# Mutating a minibinder against an acyl-CoA dehydrogenase/oxidase domain

Our target was an acyl-CoA dehydrogenase/oxidase N-terminal domain-containing protein from Pseudomonadota.

Target sequence: MFPTLTDEQRRFVSTVRELAQSEFRERAPRWMDGTFPWDNMKPLAELGVLGMAVPEEYGGLGLPVFDTALVLEEIAKTCYVTAMAVLGEVGVQTRIIATYAPEAIKQRILPAVCSGEPRARSKRR

Starting minibinder: MSESFEAIEKYDSIADILLYANENFSEDELIKYMKEALKTKDPRKSVFLYAGITLALIQSIDERLS

Folding the sequences together gives this model.
Amino acid sequence: MFPTLTDEQRRFVSTVRELAQSEFRERAPRWMDGTFPWDNMKPLAELGVLGMAVPEEYGGLGLPVFDTALVLEEIAKTCYVTAMAVLGEVGVQTRIIATYAPEAIKQRILPAVCSGEPRARSKRR
Amino acid sequence: MSESFEAIEKYDSIADILLYANENFSEDELIKYMKEALKTKDPRKSVFLYAGITLALIQSIDERLS
């Protein structure tokens, strides 16, 4: 039996569902050639999805892995390519950095992750 | 405690897969089953299994290190 979702979880998931249904579903064929779905990642960043696992002190939402699964499911119902992109960014790369990176690296990279710009790895300074 | 990949294939939500996999599979099994998820022919099932199992592995690592 699954835990009952909080009102905050329901609202967040519902907002992602609406975005996915209205924008990601119709765009999904575009990405079948391997193109990265930047058009979808930008509004997800604006909703806080790309930084959802990032601690609030770096600009994120500080949400647990379970919440990531809820969000990924709504995206995957409409667009598998976008779901896999979010899994890699939010579910794996960001959590590894947030858990293991030195403070100086976290302060540099994690705010950039929240904005949806993956340039932190290549940026000097 | 170990369960087969067949036991998890019946779940149809990423959250259910995460919860089941985290409770029932070792980290070595999670890594193995991530690879099996990628071989699953149905694209929806493949993506849902891979995502849920990957998140279960991440949660398992977090729990061990916390």

Every structure and every verdict on binding here came from computation, with none measured experimentally.

## Round 1: I14P + T54E + L55V

The predicted effect of I14P + T54E + L55V was strongly negative, and no reliable complex emerged. In our starting binder, I14 on helix 2 had touched target A69, L72 and E73, hydrogen-bonding to E73 through its backbone. On helix 4, T54 had met target L87, and L55 had nestled among V65, T68, A69 and L87. Proline cannot donate a backbone hydrogen bond, glutamate brings charge, and valine shortens the reach, so any could have hurt.

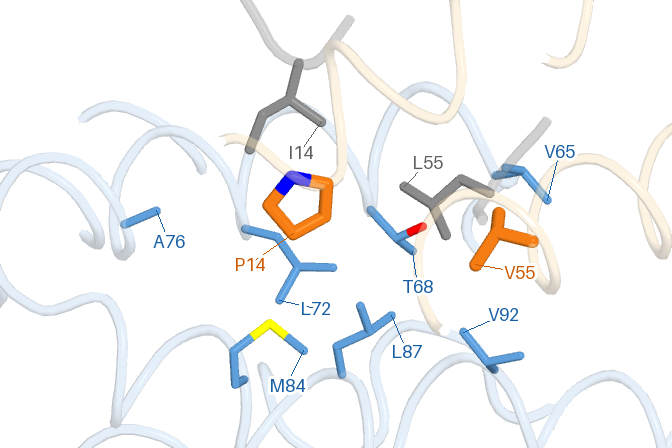
Binder L55V and I14P near target V65, T68, L72 and L87, with old side chains gray, new ones orange and target residues blue. In every panel, a dashed line is a polar contact in that particular model; the discussion ignores those that don't recur across predictions.

## Round 2: S13N + L19I + Q59N

With S13N + L19I + Q59N, the design ranked lower. Binder loop position 13 still only grazed target E73, and position 59 stayed against V65. On helix 2, L19 had reached target F2 and F66, whereas isoleucine kept only F2. That loss may have outweighed a new hydrogen bond from binder D62 to target T99.

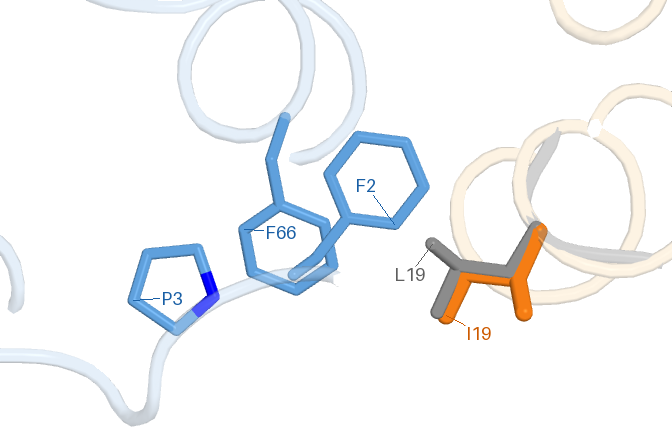
Binder L19I beside target F2, P3 and F66.

## Round 3: I14Y + P43Y + Q59W

I14Y + P43Y + Q59W ranked far lower. Three large aromatics replaced binder I14, P43 (against target Y80) and Q59 (against V65). Crowding was plausible, but without a trustworthy pose we could not locate it.

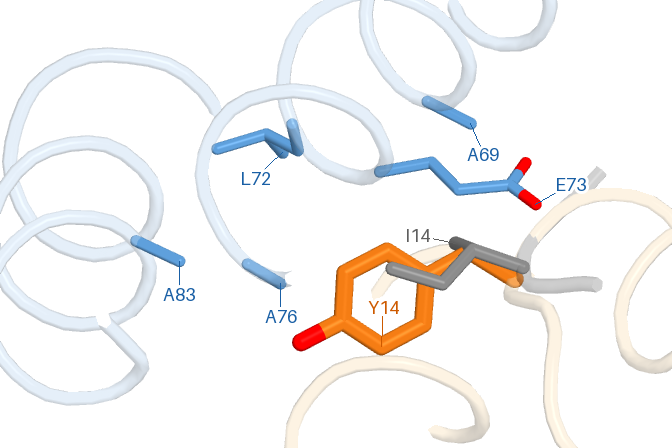
Binder I14Y near target A69, L72, E73 and A76.

## Round 4: L18F + A51I

For L18F + A51I, the predicted effect was positive, making this the best design so far. Binder F18 kept leucine's partners, target V65 and F66. Look at helix 4, though: A51 had scarcely reached target L72 and L87, while isoleucine engaged both, plus A83 and M84. It probably filled a hydrophobic hollow, although the mutations were never separated.

Binder A15 also gained a backbone hydrogen bond to target E73, while I14, P43 and V47 lost touch with target L72, Y80 and M84, respectively.

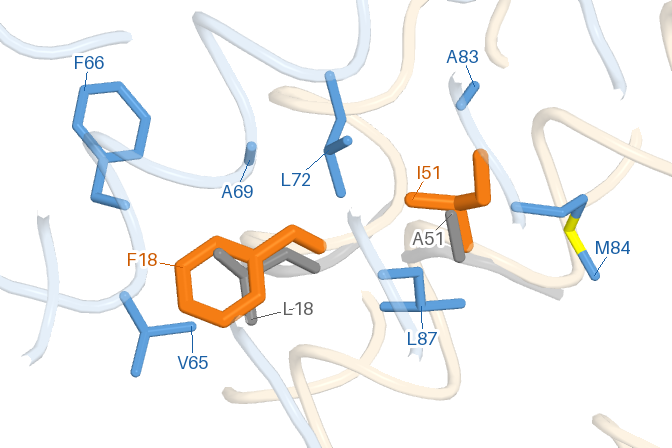
Binder L18F and A51I with target V65, F66, L72, A83, M84 and L87.

## Round 5: L55F

L55F alone had a strongly negative predicted effect. The binder's new ring retained target V65, T68, A69 and L87 and even added L72, so the contacts did not explain the drop. Perhaps it fitted poorly in a space suited to leucine.

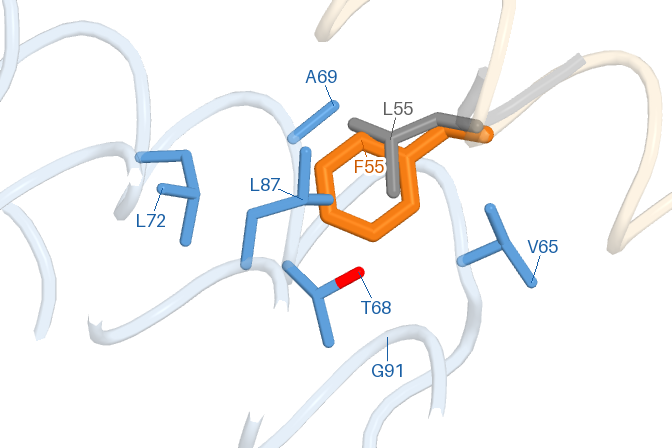
Binder L55F among target V65, T68, A69, L72 and L87.

## Round 6: M1S

M1S ranked higher and was carried forward. Neither residue at the binder's N-terminus made lasting contact with the target. Far along the chain, binder L65 gained contact with target Y100, but why was unclear.

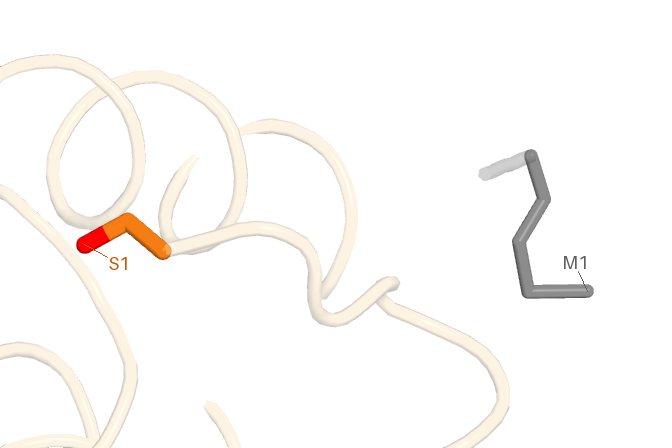
Binder M1S, with the old binder laid onto the new pose and no target residue close enough to draw.

## Round 7: I14V

The predicted effect of I14V was about neutral, so we kept isoleucine. Valine, also branched and nonpolar, preserved the contacts with target A69 and E73 and the backbone hydrogen bond. Elsewhere the binder gained contacts with target F66 and Y80, while I51 lost A83 and L87, and A15 lost its bond to E73.

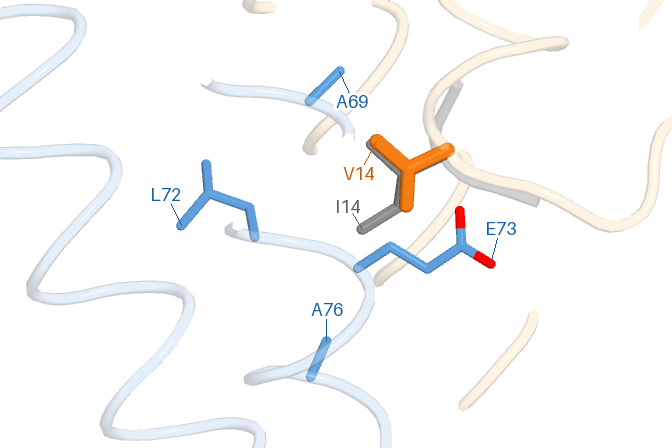
Binder I14V beside target A69, L72, E73 and A76.

## Round 8: S1M + R44S + L55A

S1M + R44S + L55A ranked far below the best design so far, leaving no dependable pose. These mutations undid round 6, shortened the binder arginine lying against target Y80, and removed most of L55's side chain. A cavity beside target V65 and L87 was one possible cause.

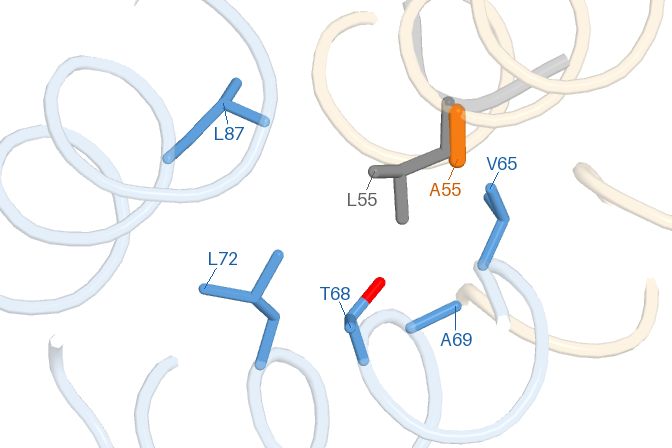
Binder L55A facing target V65, T68, A69 and L87.

## Round 9: R44N + L55Q + Q59F

For R44N + L55Q + Q59F, the predicted effect was sharply negative, and the binder could not be placed with confidence. Besides altering the neighbors of target Y80 and V65, this put a polar amide into L55's largely hydrophobic site. Burying it could have been costly, though we could not apportion blame.

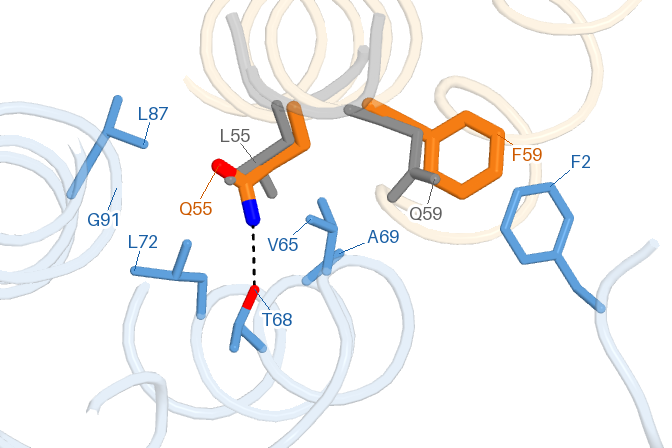
Binder L55Q and Q59F near target F2, V65, A69 and L87.

## Round 10: V47L + F48R + T54W

V47L + F48R + T54W ranked much lower. On binder helix 4, L47 added target M84 to Y80, W54 added V92 to L87, and R48 traded phenylalanine's contact with A76 for a salt bridge to E73. Meanwhile, binder I14 regained target L72, but A15 lost its bond to E73 and I51 lost A83. The larger side chains may have disturbed the fit.

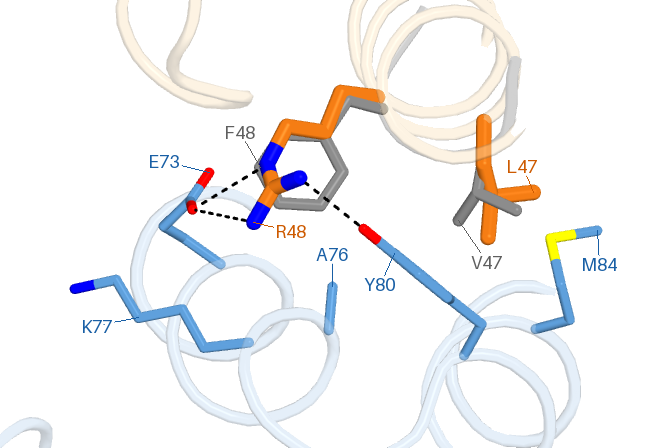
Binder F48R and V47L with target E73, A76, Y80 and M84.

## Round 11: D16E + E36K + E63D

D16E + E36K + E63D had a positive predicted effect and became the best design so far. Binder D16 had only brushed target F2; glutamate, one carbon longer, settled against it. Binder S13 also gained a hydrogen bond to target E73. Positions 36 and 63 made no persistent target contact before or after, but the credit belonged to the trio.

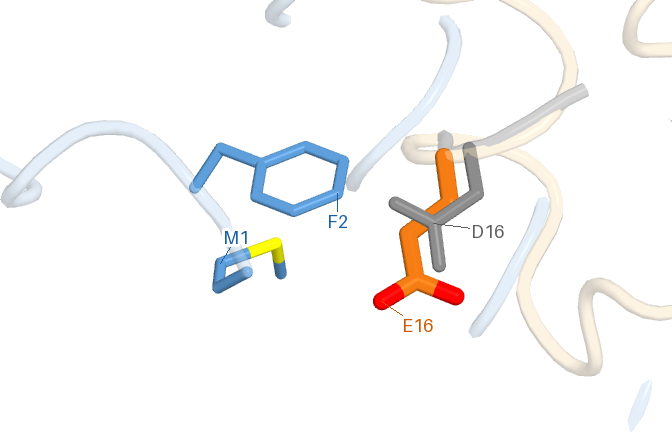
Binder D16E beside target M1 and F2.

## Round 12: Y20F

Y20F ranked about level and was not kept. Neither ring on binder helix 2 engaged the target steadily, so the hydroxyl was apparently dispensable.

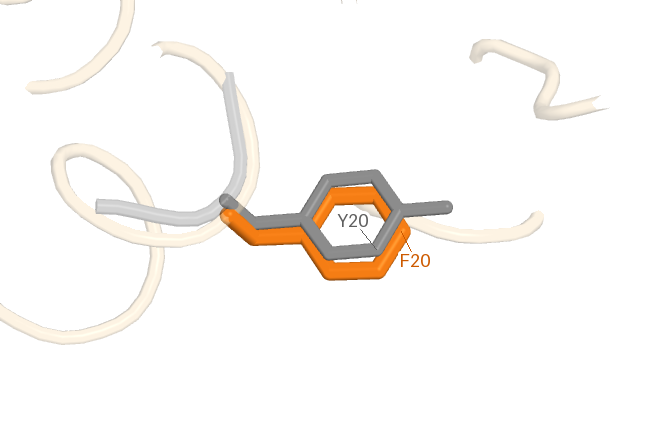
Binder Y20F, with no target residue near enough to draw.

## Round 13: E23K

E23K left the ranking essentially unchanged, and glutamate stayed. This charge reversal on binder helix 2 lay outside the interface, and a new contact between binder I58 and target V92 brought no evident benefit.

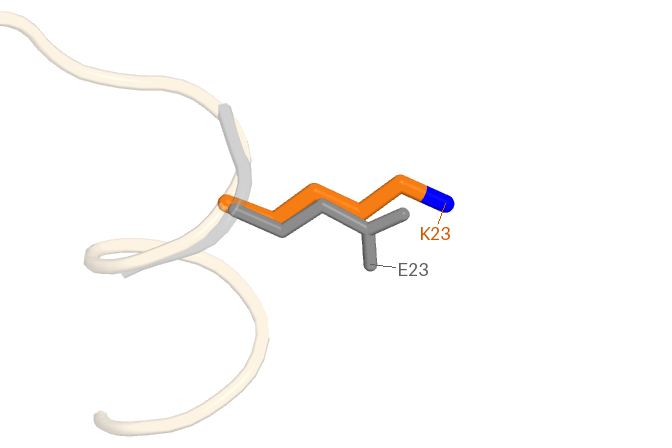
Binder E23K, with no target residue within drawing range.

## Round 14: F18Y + Q59E + D62N

The predicted effect of F18Y + Q59E + D62N was negative. Binder Y18 kept target V65, F66 and A69, and E59 kept V65. However, D62 on helix 4 had formed a salt bridge with target R95, and neutral asparagine merely skimmed R95, T99 and Y100. Losing that pairing may have hurt, as may adding polarity near V65, despite new contacts with target F66 and V92.

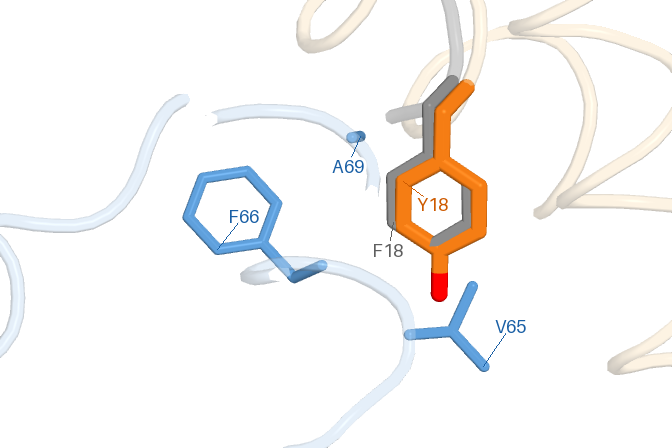
Binder F18Y against target V65, F66 and A69.

## Round 15: A15Q

A15Q ranked lower. Binder A15 had bonded to target E73 through its backbone; glutamine instead hydrogen-bonded to the backbone of F66 and touched F66, A69 and L70. Other contacts shifted both ways, with binder S13 losing its bond to E73, F18 losing A69, and L55 swapping T68 for L72. Alanine's small size may have let the binder sit properly against E73.

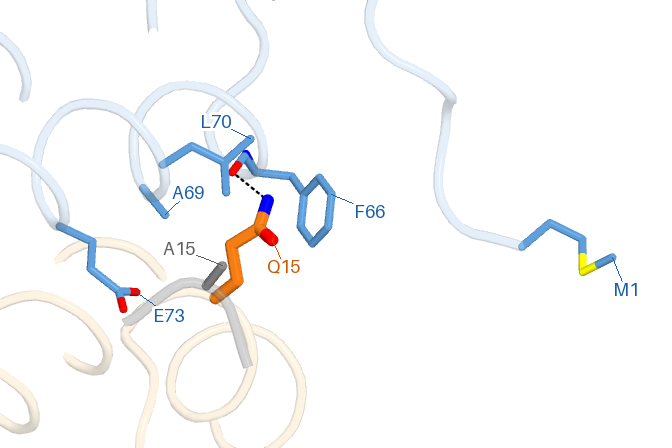
Binder A15Q near target F66, A69, L70 and E73.

## Round 16: I14R

I14R carried a large negative predicted effect and yielded no credible complex. You might expect arginine to suit target E73, but binder I14 had also rested against A69. Taken with valine's tolerance and the proline and tyrosine rounds, this suggested a site for compact, branched, nonpolar residues.

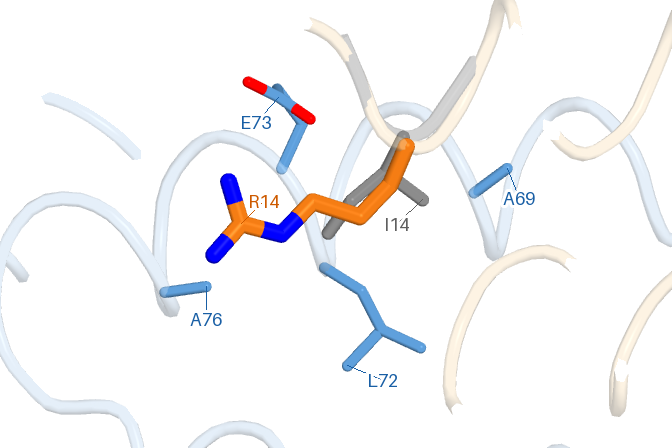
Binder I14R near target A69, L72, E73 and A76.

## What this target wanted

The overall best came from round 11 and carried M1S + D16E + L18F + E36K + A51I + E63D. It ranked far higher than the start, with a confidently predicted interface.

Final sequence: SSESFEAIEKYDSIAEIFLYANENFSEDELIKYMKKALKTKDPRKSVFLYIGITLALIQSIDDRLS

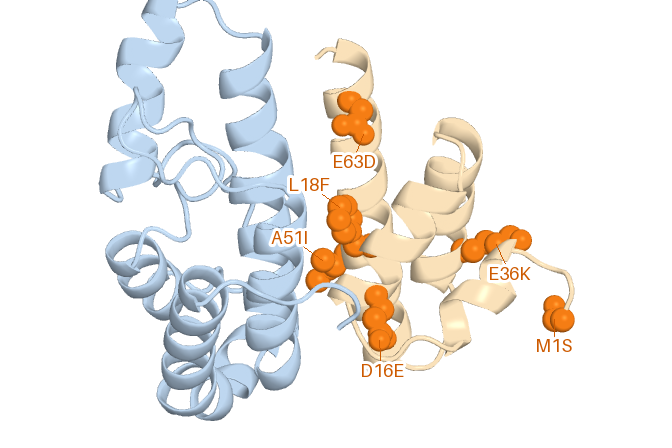
The final complex, target pale blue and binder pale orange, with side chains that differ from the start as orange spheres.

The predictions favored a fitted hydrophobic core: binder I51 against target L72, A83, M84 and L87, L55 against V65, T68, A69 and L87, and F18 and L19 around F66. Binder R44, V47, F48, Y50 and T54 extended it across target A76, Y80, M84 and L87.

Around that core, they favored isoleucine or valine at binder position 14 and alanine at 15, with positions 13 to 15 hydrogen-bonding to target E73. The best design also placed binder E16 against target F2 and acidic D62 against R95, though neither was tested alone.

They disfavored bulk or charge at binder position 14, glutamine at 15, and replacing L55: every design that changed this leucine ranked far lower, although only phenylalanine was tested by itself. Extra contacts or a new salt bridge were no guarantee of better predicted binding.